The target is a LuxR-family bacterial regulatory protein from Enhygromyxa salina, or possibly one domain of it. The binding site was a helical stretch near its C-terminal end, and the binder was a nanobody.

Target sequence: MRTGELIKRLVDSLERAFRLGEYELQVVHHVLFGRSCGAIAWRLGIRETTVHKHLHRLFAKTRCDSRRELYDLALRLAARDEIVGSFGRTAAA

Starting nanobody: EVQLVESGGGLVQAGESLRLSCAASGSLFGLVAMGWYRQPPGKQREGVAAILEGGIILYAESVKGRFAISKANAKNTVYLQMNSLRPEDTAVYYCKVQLVTGAYWGQGTQVTVSS

Computed backbone of the complex, before any changes:
Amino acid sequence: MRTGELIKRLVDSLERAFRLGEYELQVVHHVLFGRSCGAIAWRLGIRETTVHKHLHRLFAKTRCDSRRELYDLALRLAARDEIVGSFGRTAAA
Amino acid sequence: EVQLVESGGGLVQAGESLRLSCAASGSLFGLVAMGWYRQPPGKQREGVAAILEGGIILYAESVKGRFAISKANAKNTVYLQMNSLRPEDTAVYYCKVQLVTGAYWGQGTQVTVSS
Repeated sequence: MRTGELIKRLVDSLERAFRLGEYELQVVHHVLFGRSCGAIAWRLGIRETTVHKHLHRLFAKTRCDSRRELYDLALRLAARDEIVGSFGRTAAA
Repeated sequence: EVQLVESGGGLVQAGESLRLSCAASGSLFGLVAMGWYRQPPGKQREGVAAILEGGIILYAESVKGRFAISKANAKNTVYLQMNSLRPEDTAVYYCKVQLVTGAYWGQGTQVTVSS
């Protein structure tokens, strides 16, 4: 599985589990990709302090203390979603 | 690396029962789920039953009330009790162990239910 495909699945699973808002969604892809707050700020055209605020909200919503914990949580959720999806293909769009 | 040992398949008549077992060994760090899938003749593989971390149990609608999944945690072994078997339950049954890092599949065991 290509890295971009994995990251999209991880984001989808986090969004499904936590109902992430627009600002958390803006940063979560980059965080899982491993980008620094400075790199995220540059890519989004926003201040680094704003990235830190979004990251803090993301961690609060997901109850994680670190990027590593967030990544590990996303992996568990994506694996669980794949299993659930295999049990009722008629329920999937 | 995970090794799976499956047993319990065979040929039975409709209405009879079978019990499948799957013992998992090796590195089980990050275990998310253990369960059973089946591939009927000419059809795609489908989920039958699974036990997820936290104790949540899933069943395919077609087997609810007839099949029961259980797990012996100390042995990392999952069981599928299949009661009131029907010809449409005929399939190759696969044990699956899902870790965060990937999935492991058993070799498959044939279950054939004759009328």

All structures and outcomes described here were computed, and none was measured in an experiment. Residues are numbered sequentially along each chain, without an antibody numbering scheme, and every replacement was made in the nanobody.

At the start, the nanobody's CDR1 loop set Val32 against the target's Ala79 and Arg80, and Ala33 against Ile83. In CDR2, Ala50, Leu52 and Leu58 covered the target's Arg80, Val84 and Phe87, while Glu53 formed a salt bridge with Arg76. In CDR3, Gln98 met the target's Ile83 and Val100 met Arg76. Framework residue Tyr37 hydrogen-bonded to the target's Ser86.

## Design 1: positions 52 and 58

Leu52Trp and Leu58Met, both in CDR2, together underperformed the starting design in silico. The leucines had rested on the target's Arg80 and on Val84 and Phe87, respectively, but the variant could not be placed reliably. A bulky indole or a more flexible methionine may have spoiled the fit.

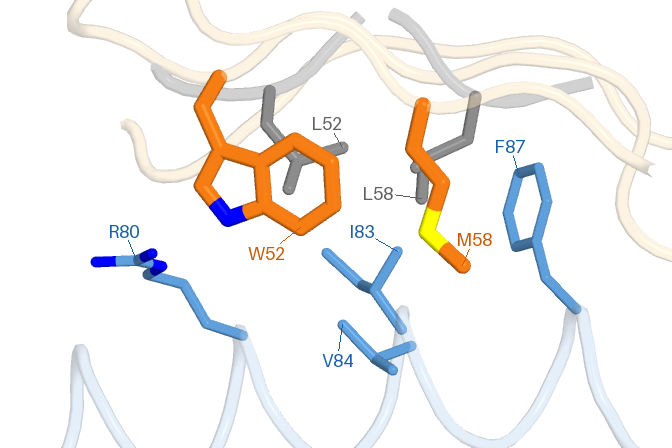
Leu52Trp and Leu58Met are shown near the target's Arg80, Ile83, Val84 and Phe87, with old side chains gray, new ones orange and target residues blue. Here and below, any dashes link polar atoms that lie close in one sampled model; only those that persist from model to model count as bonds in the text.

## Design 2: positions 31, 50, 98 and 99

The combination of Leu31Ala, Ala50Met, Gln98Tyr and Leu99Ile was predicted to be deleterious. Leu31 and Leu99 had contributed little contact, whereas Ala50 and Gln98 had lain against the target's Phe87 and Ile83. Enlarging those two may have crowded the helix, though no dependable complex emerged to show it.

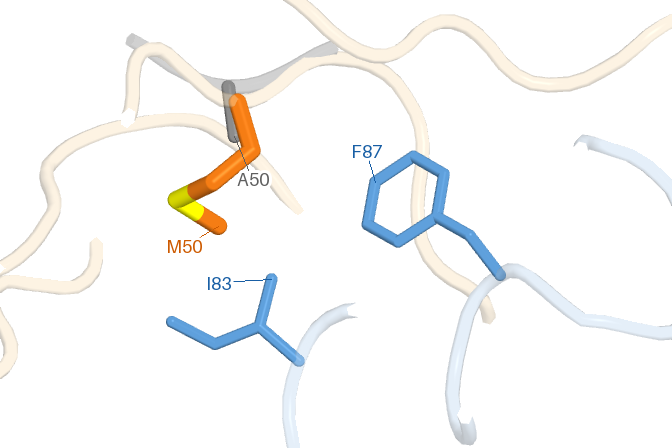
Ala50Met is shown beside the target's Ile83 and Phe87.

## Design 3: position 58

On its own, Leu58Gln underperformed in silico. Leucine had reached both Val84 and Phe87 of the target, and glutamine kept only Phe87. A polar amide probably makes a poorer cover for this hydrophobic patch than a branched hydrocarbon does.

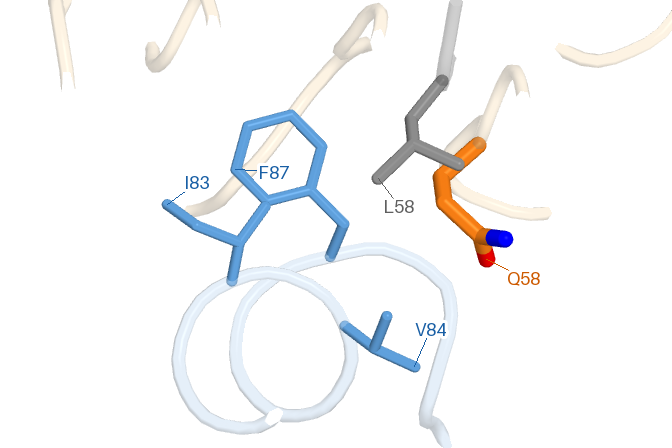
Leu58Gln is shown with the target's Ile83, Val84 and Phe87.

## Design 4: positions 32, 33, 50 and 58

Val32Tyr, Ala33Ile, Ala50Met and Leu58Tyr were together predicted to be strongly deleterious. The original residues had lined the target helix from Ala79 to Phe87, and the variant had no trustworthy binding position. Every replacement added bulk, which plausibly kept the two surfaces from closing.

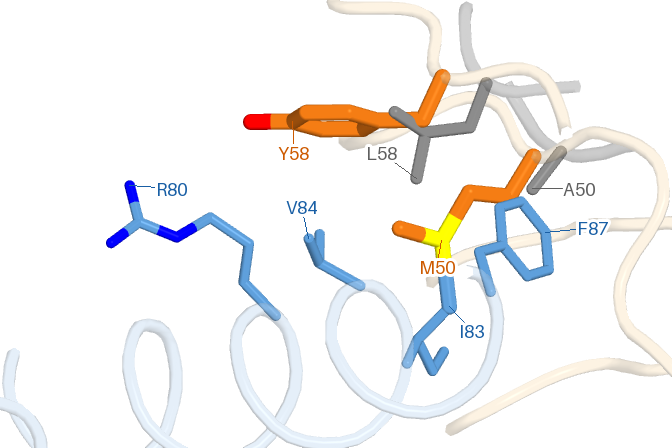
Leu58Tyr and Ala50Met appear near the target's Arg80, Ile83, Val84 and Phe87.

## Design 5: positions 50, 52, 53 and 59

With Ala50Val, Leu52Arg, Glu53Trp and Tyr59Phe in CDR2, the nanobody underperformed by a wide margin in silico. Its placement became uncertain. The set removed the acid that had paired with the target's Arg76 and put a positive charge where Leu52 had met Arg80. Charge repulsion may have contributed, as may extra bulk beside Phe87.

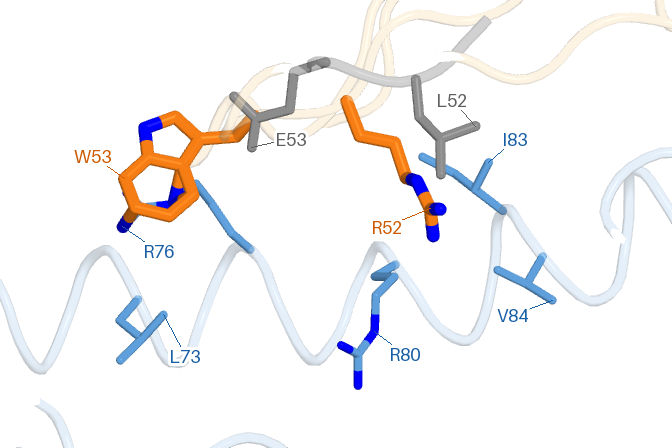
Leu52Arg and Glu53Trp are drawn with the target's Arg76, Arg80 and their neighbors.

## Design 6: positions 31 and 100

Pairing Leu31Tyr in CDR1 with Val100Asn in CDR3 was predicted to be deleterious. Leu31 had only grazed the target's Arg76, and tyrosine made no lasting contact. Asn100 lay against Arg76 as valine had. These small differences did not explain the decline.

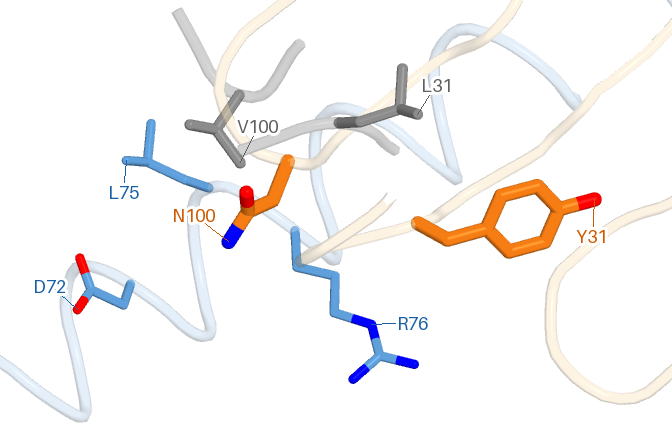
Val100Asn and Leu31Tyr are shown near the target's Asp72, Leu75 and Arg76.

## Design 7: positions 31 and 50

Leu31Gln with Ala50Gly underperformed in silico. Glycine removed the methyl group that had touched the target's Phe87, and no reliable arrangement was found for the complex. That lost packing, or a looser backbone, could have been responsible, but the change at the more peripheral position 31 could not be excluded.

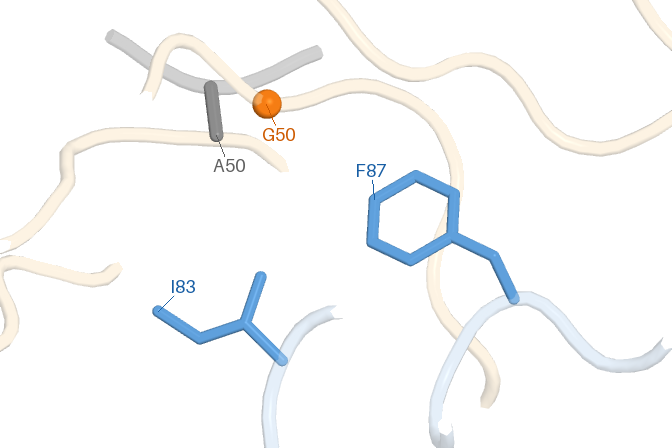
Ala50Gly is shown next to the target's Ile83 and Phe87.

## Design 8: positions 52, 58, 98 and 100

For Leu52Ala, Leu58Asn, Gln98Asp and Val100Asn, the prediction was strongly deleterious. The old side chains had met the target's Arg76, Arg80, Ile83, Val84 and Phe87, and the variant docked with little certainty. Losing both leucines probably stripped away hydrophobic packing, and Asp98 may have been repelled by the target's nearby Glu82.

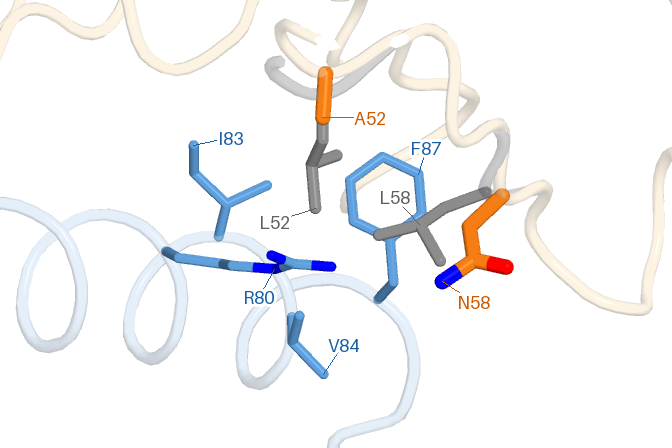
Leu58Asn and Leu52Ala are shown near the target's Arg80, Ile83, Val84 and Phe87, with the variant overlaid on the earlier design's pose.

## Design 9: position 30

Gly30Val in CDR1 was predicted to be neutral. Valine settled against the target's Arg76, which glycine had scarcely reached, and the nanobody's Lys96 picked up contact with Ile83. The added contact brought no clear benefit, so the starting sequence remained the best design so far.

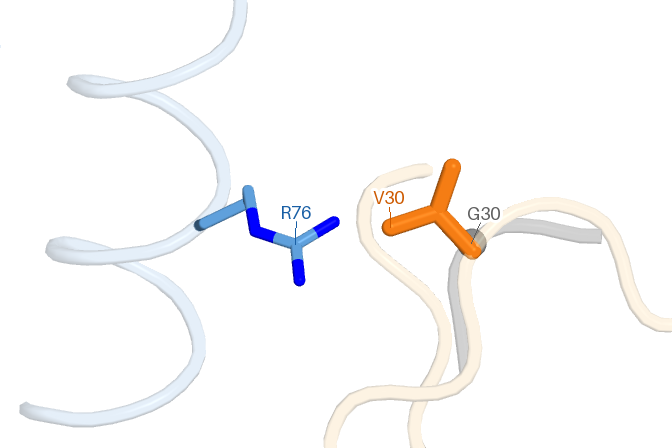
Gly30Val is shown beside the target's Arg76.

## Design 10: position 98

The single CDR3 replacement Gln98Arg outperformed the starting design in silico. Glutamine had lain against the target's Ile83. Arginine kept that contact, extended it to Ala79 and formed a salt bridge with Glu82. Its long aliphatic stem apparently suited the nonpolar surface while carrying a positive charge to the neighboring acid. This became the best design so far.

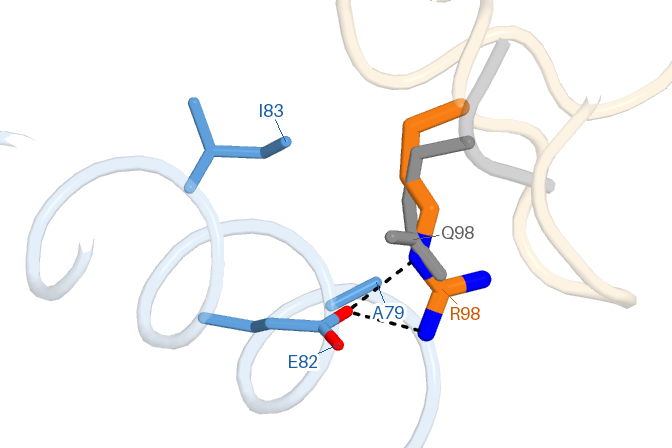
Gln98Arg is shown with the target's Ala79, Glu82 and Ile83.

## Design 11: positions 32, 52, 56 and 59

Added to design 10, Val32Asn, Leu52Phe, Ile56Met and Tyr59Val underperformed heavily in silico. Val32 had covered the target's Ala79 and Arg80, and Leu52 had covered Arg80 and Ile83, while the other two hardly engaged. The variant gave no convincing complex, perhaps because a polar amide and a rigid ring disturbed the central aliphatic packing.

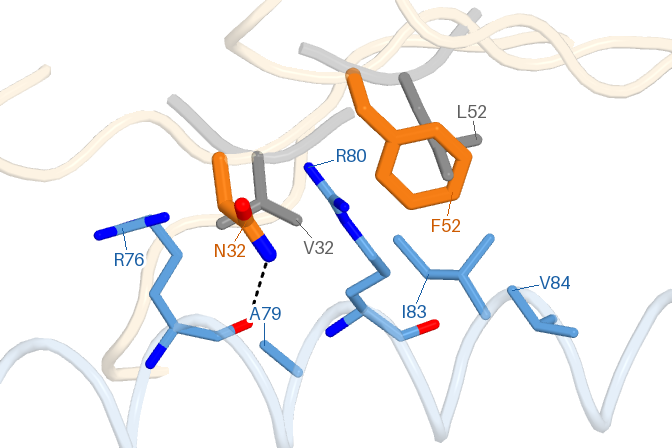
Leu52Phe and Val32Asn appear with the target's Arg76, Ala79, Arg80, Ile83 and Val84.

## Design 12: position 53

Shortening a CDR2 acid with Glu53Asp was predicted to be neutral. In design 10, Glu53 no longer held a steady contact, and aspartate restored the salt bridge to the target's Arg76. Exposed ion pairs compete with water, which may be why this one added little. Design 10 stayed the best design so far.

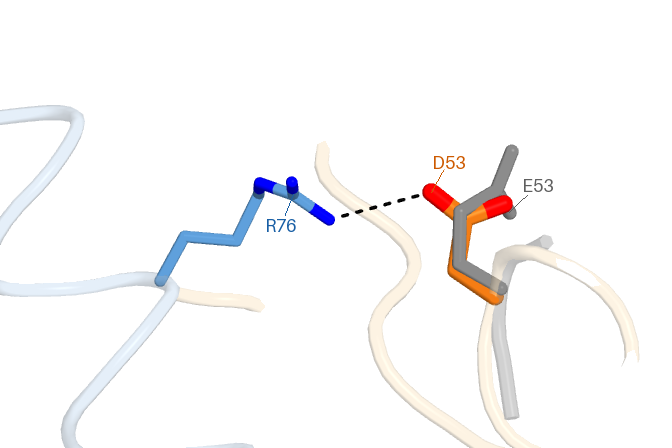
Glu53Asp is shown facing the target's Arg76.

## Design 13: positions 56 and 58

Ile56Val and Leu58Phe together underperformed design 10 in silico. Position 56 stayed clear of the target, Phe58 met Val84 and Phe87 as leucine had, and the nanobody's Lys96 gained a salt bridge to Glu82. The contacts did not account for the decline, although a flat ring may fit this patch less snugly than leucine.

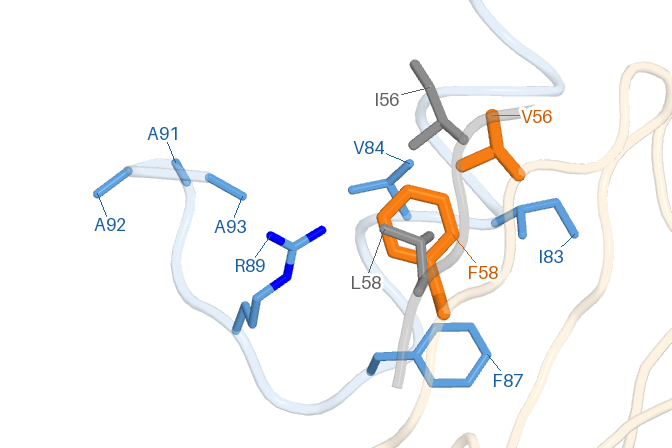
Leu58Phe and Ile56Val are drawn with the target's Ile83, Val84, Phe87 and nearby C-terminal residues.

## Design 14: positions 59 and 102

Tyr59Asp in CDR2 and Gly102Ala in CDR3 were jointly predicted to be beneficial. Tyrosine had brushed the target's Phe87, and aspartate brushed both Phe87 and Arg89. Position 102 made no steady contact before or after. The nanobody's Lys96 again paired with Glu82, but design 13 had shown that this bridge did not guarantee a gain. Attraction to Arg89 or a stiffer CDR3 may have helped. Both replacements joined Arg98 in the best design so far.

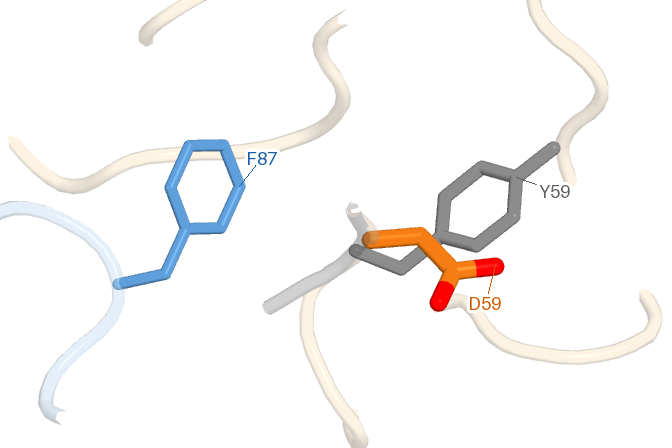
Tyr59Asp is shown near the target's Phe87.

## Design 15: positions 29, 53, 56 and 100

A design adding Phe29Glu, Glu53Asp, Ile56Thr and Val100Ser outperformed design 14 in silico. Ser100 lay against the target's Leu75 and Arg76, as valine had in design 14. The other three new residues made no persistent contact, and faint touches from positions 53 and 56 disappeared. The contacts left the gain unexplained, though a more polar, more negative surface may suit this arginine-rich site. All four were carried into the best design so far.

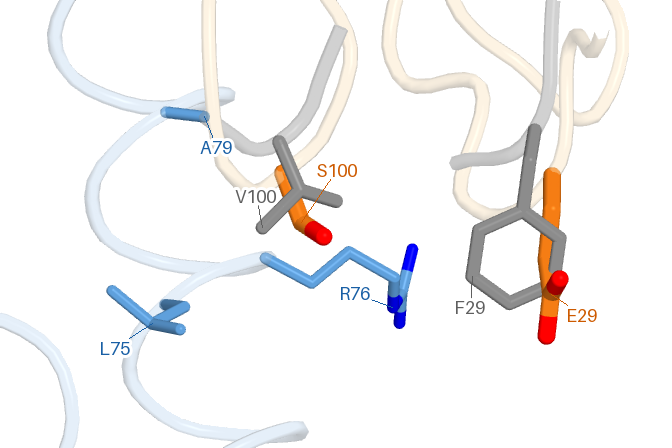
Val100Ser and Phe29Glu are shown with the target's Leu75, Arg76 and Ala79.

## Design 16: position 100

Made on design 15, Ser100Leu was predicted to be deleterious. Leucine met the target's Leu75 and Arg76 just as serine had, but contacts shifted elsewhere. The nanobody's Asp53 gained salt bridges to Arg76 and Arg80, while its Lys96 lost both the bridge to Glu82 and its packing on Ile83. The larger side chain may have nudged CDR3 out of position, and it was not kept.

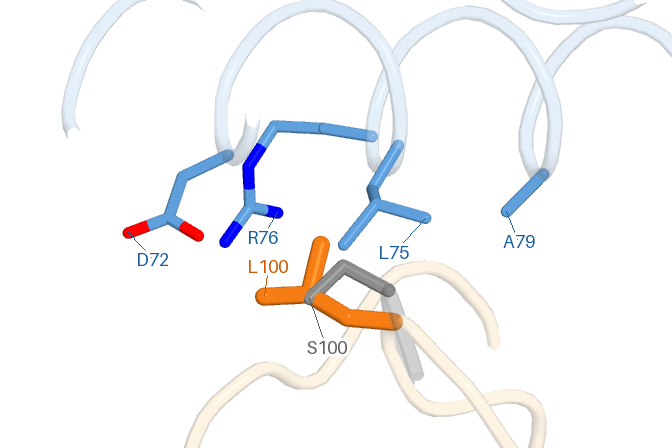
Ser100Leu is shown among the target's Asp72, Leu75, Arg76 and Ala79.

## What the predictions favored

Design 15 was the best overall, carrying Phe29Glu, Glu53Asp, Ile56Thr, Tyr59Asp, Gln98Arg, Val100Ser and Gly102Ala. It far outperformed the start in silico, although its interface was predicted with only moderate confidence.

Final nanobody: EVQLVESGGGLVQAGESLRLSCAASGSLEGLVAMGWYRQPPGKQREGVAAILDGGTILDAESVKGRFAISKANAKNTVYLQMNSLRPEDTAVYYCKVRLSTAAYWGQGTQVTVSS

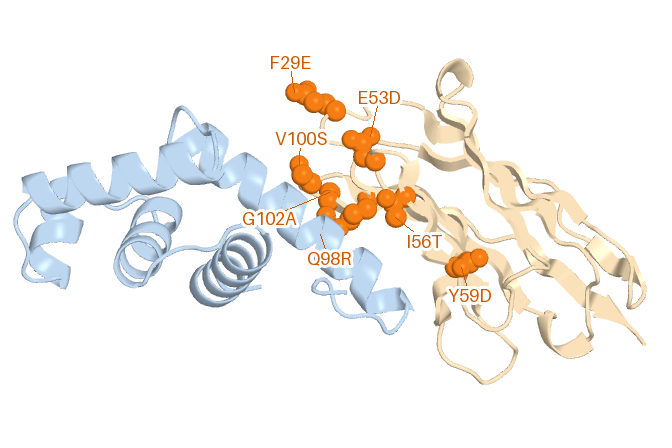
The whole final complex is shown with the target pale blue, the nanobody pale orange and the side chains that differ from the start as orange spheres.

The predictions favored a compact aliphatic surface along the target helix: Val32 against Arg76, Ala79 and Arg80, the small Ala33 and Ala50 against Ile83 and Phe87, Leu52 against Arg80 and Ile83, and Leu58 against Val84 and Phe87. Every design that altered these nanobody positions fared worse, though only Leu58Gln was tested alone. The nanobody's Tyr37, never replaced, supplied a hydrogen bond to the target's Ser86.

They also favored long, positively charged side chains that could lie on the target's Ile83 and reach Glu82. Arg98 was the one replacement shown to help by itself, and Lys96 came to play a similar role. At position 100, beside the target's Leu75 and Arg76, the small serine was preferred to leucine. Polar or acidic residues at the nanobody's peripheral positions 29, 56 and 59 accompanied gains, but only in combinations.

The changes to avoid, by these predictions, were added bulk or polarity in the aliphatic core and a large side chain at position 100. Extra contacts with the target's Arg76, even salt bridges, brought no evident benefit.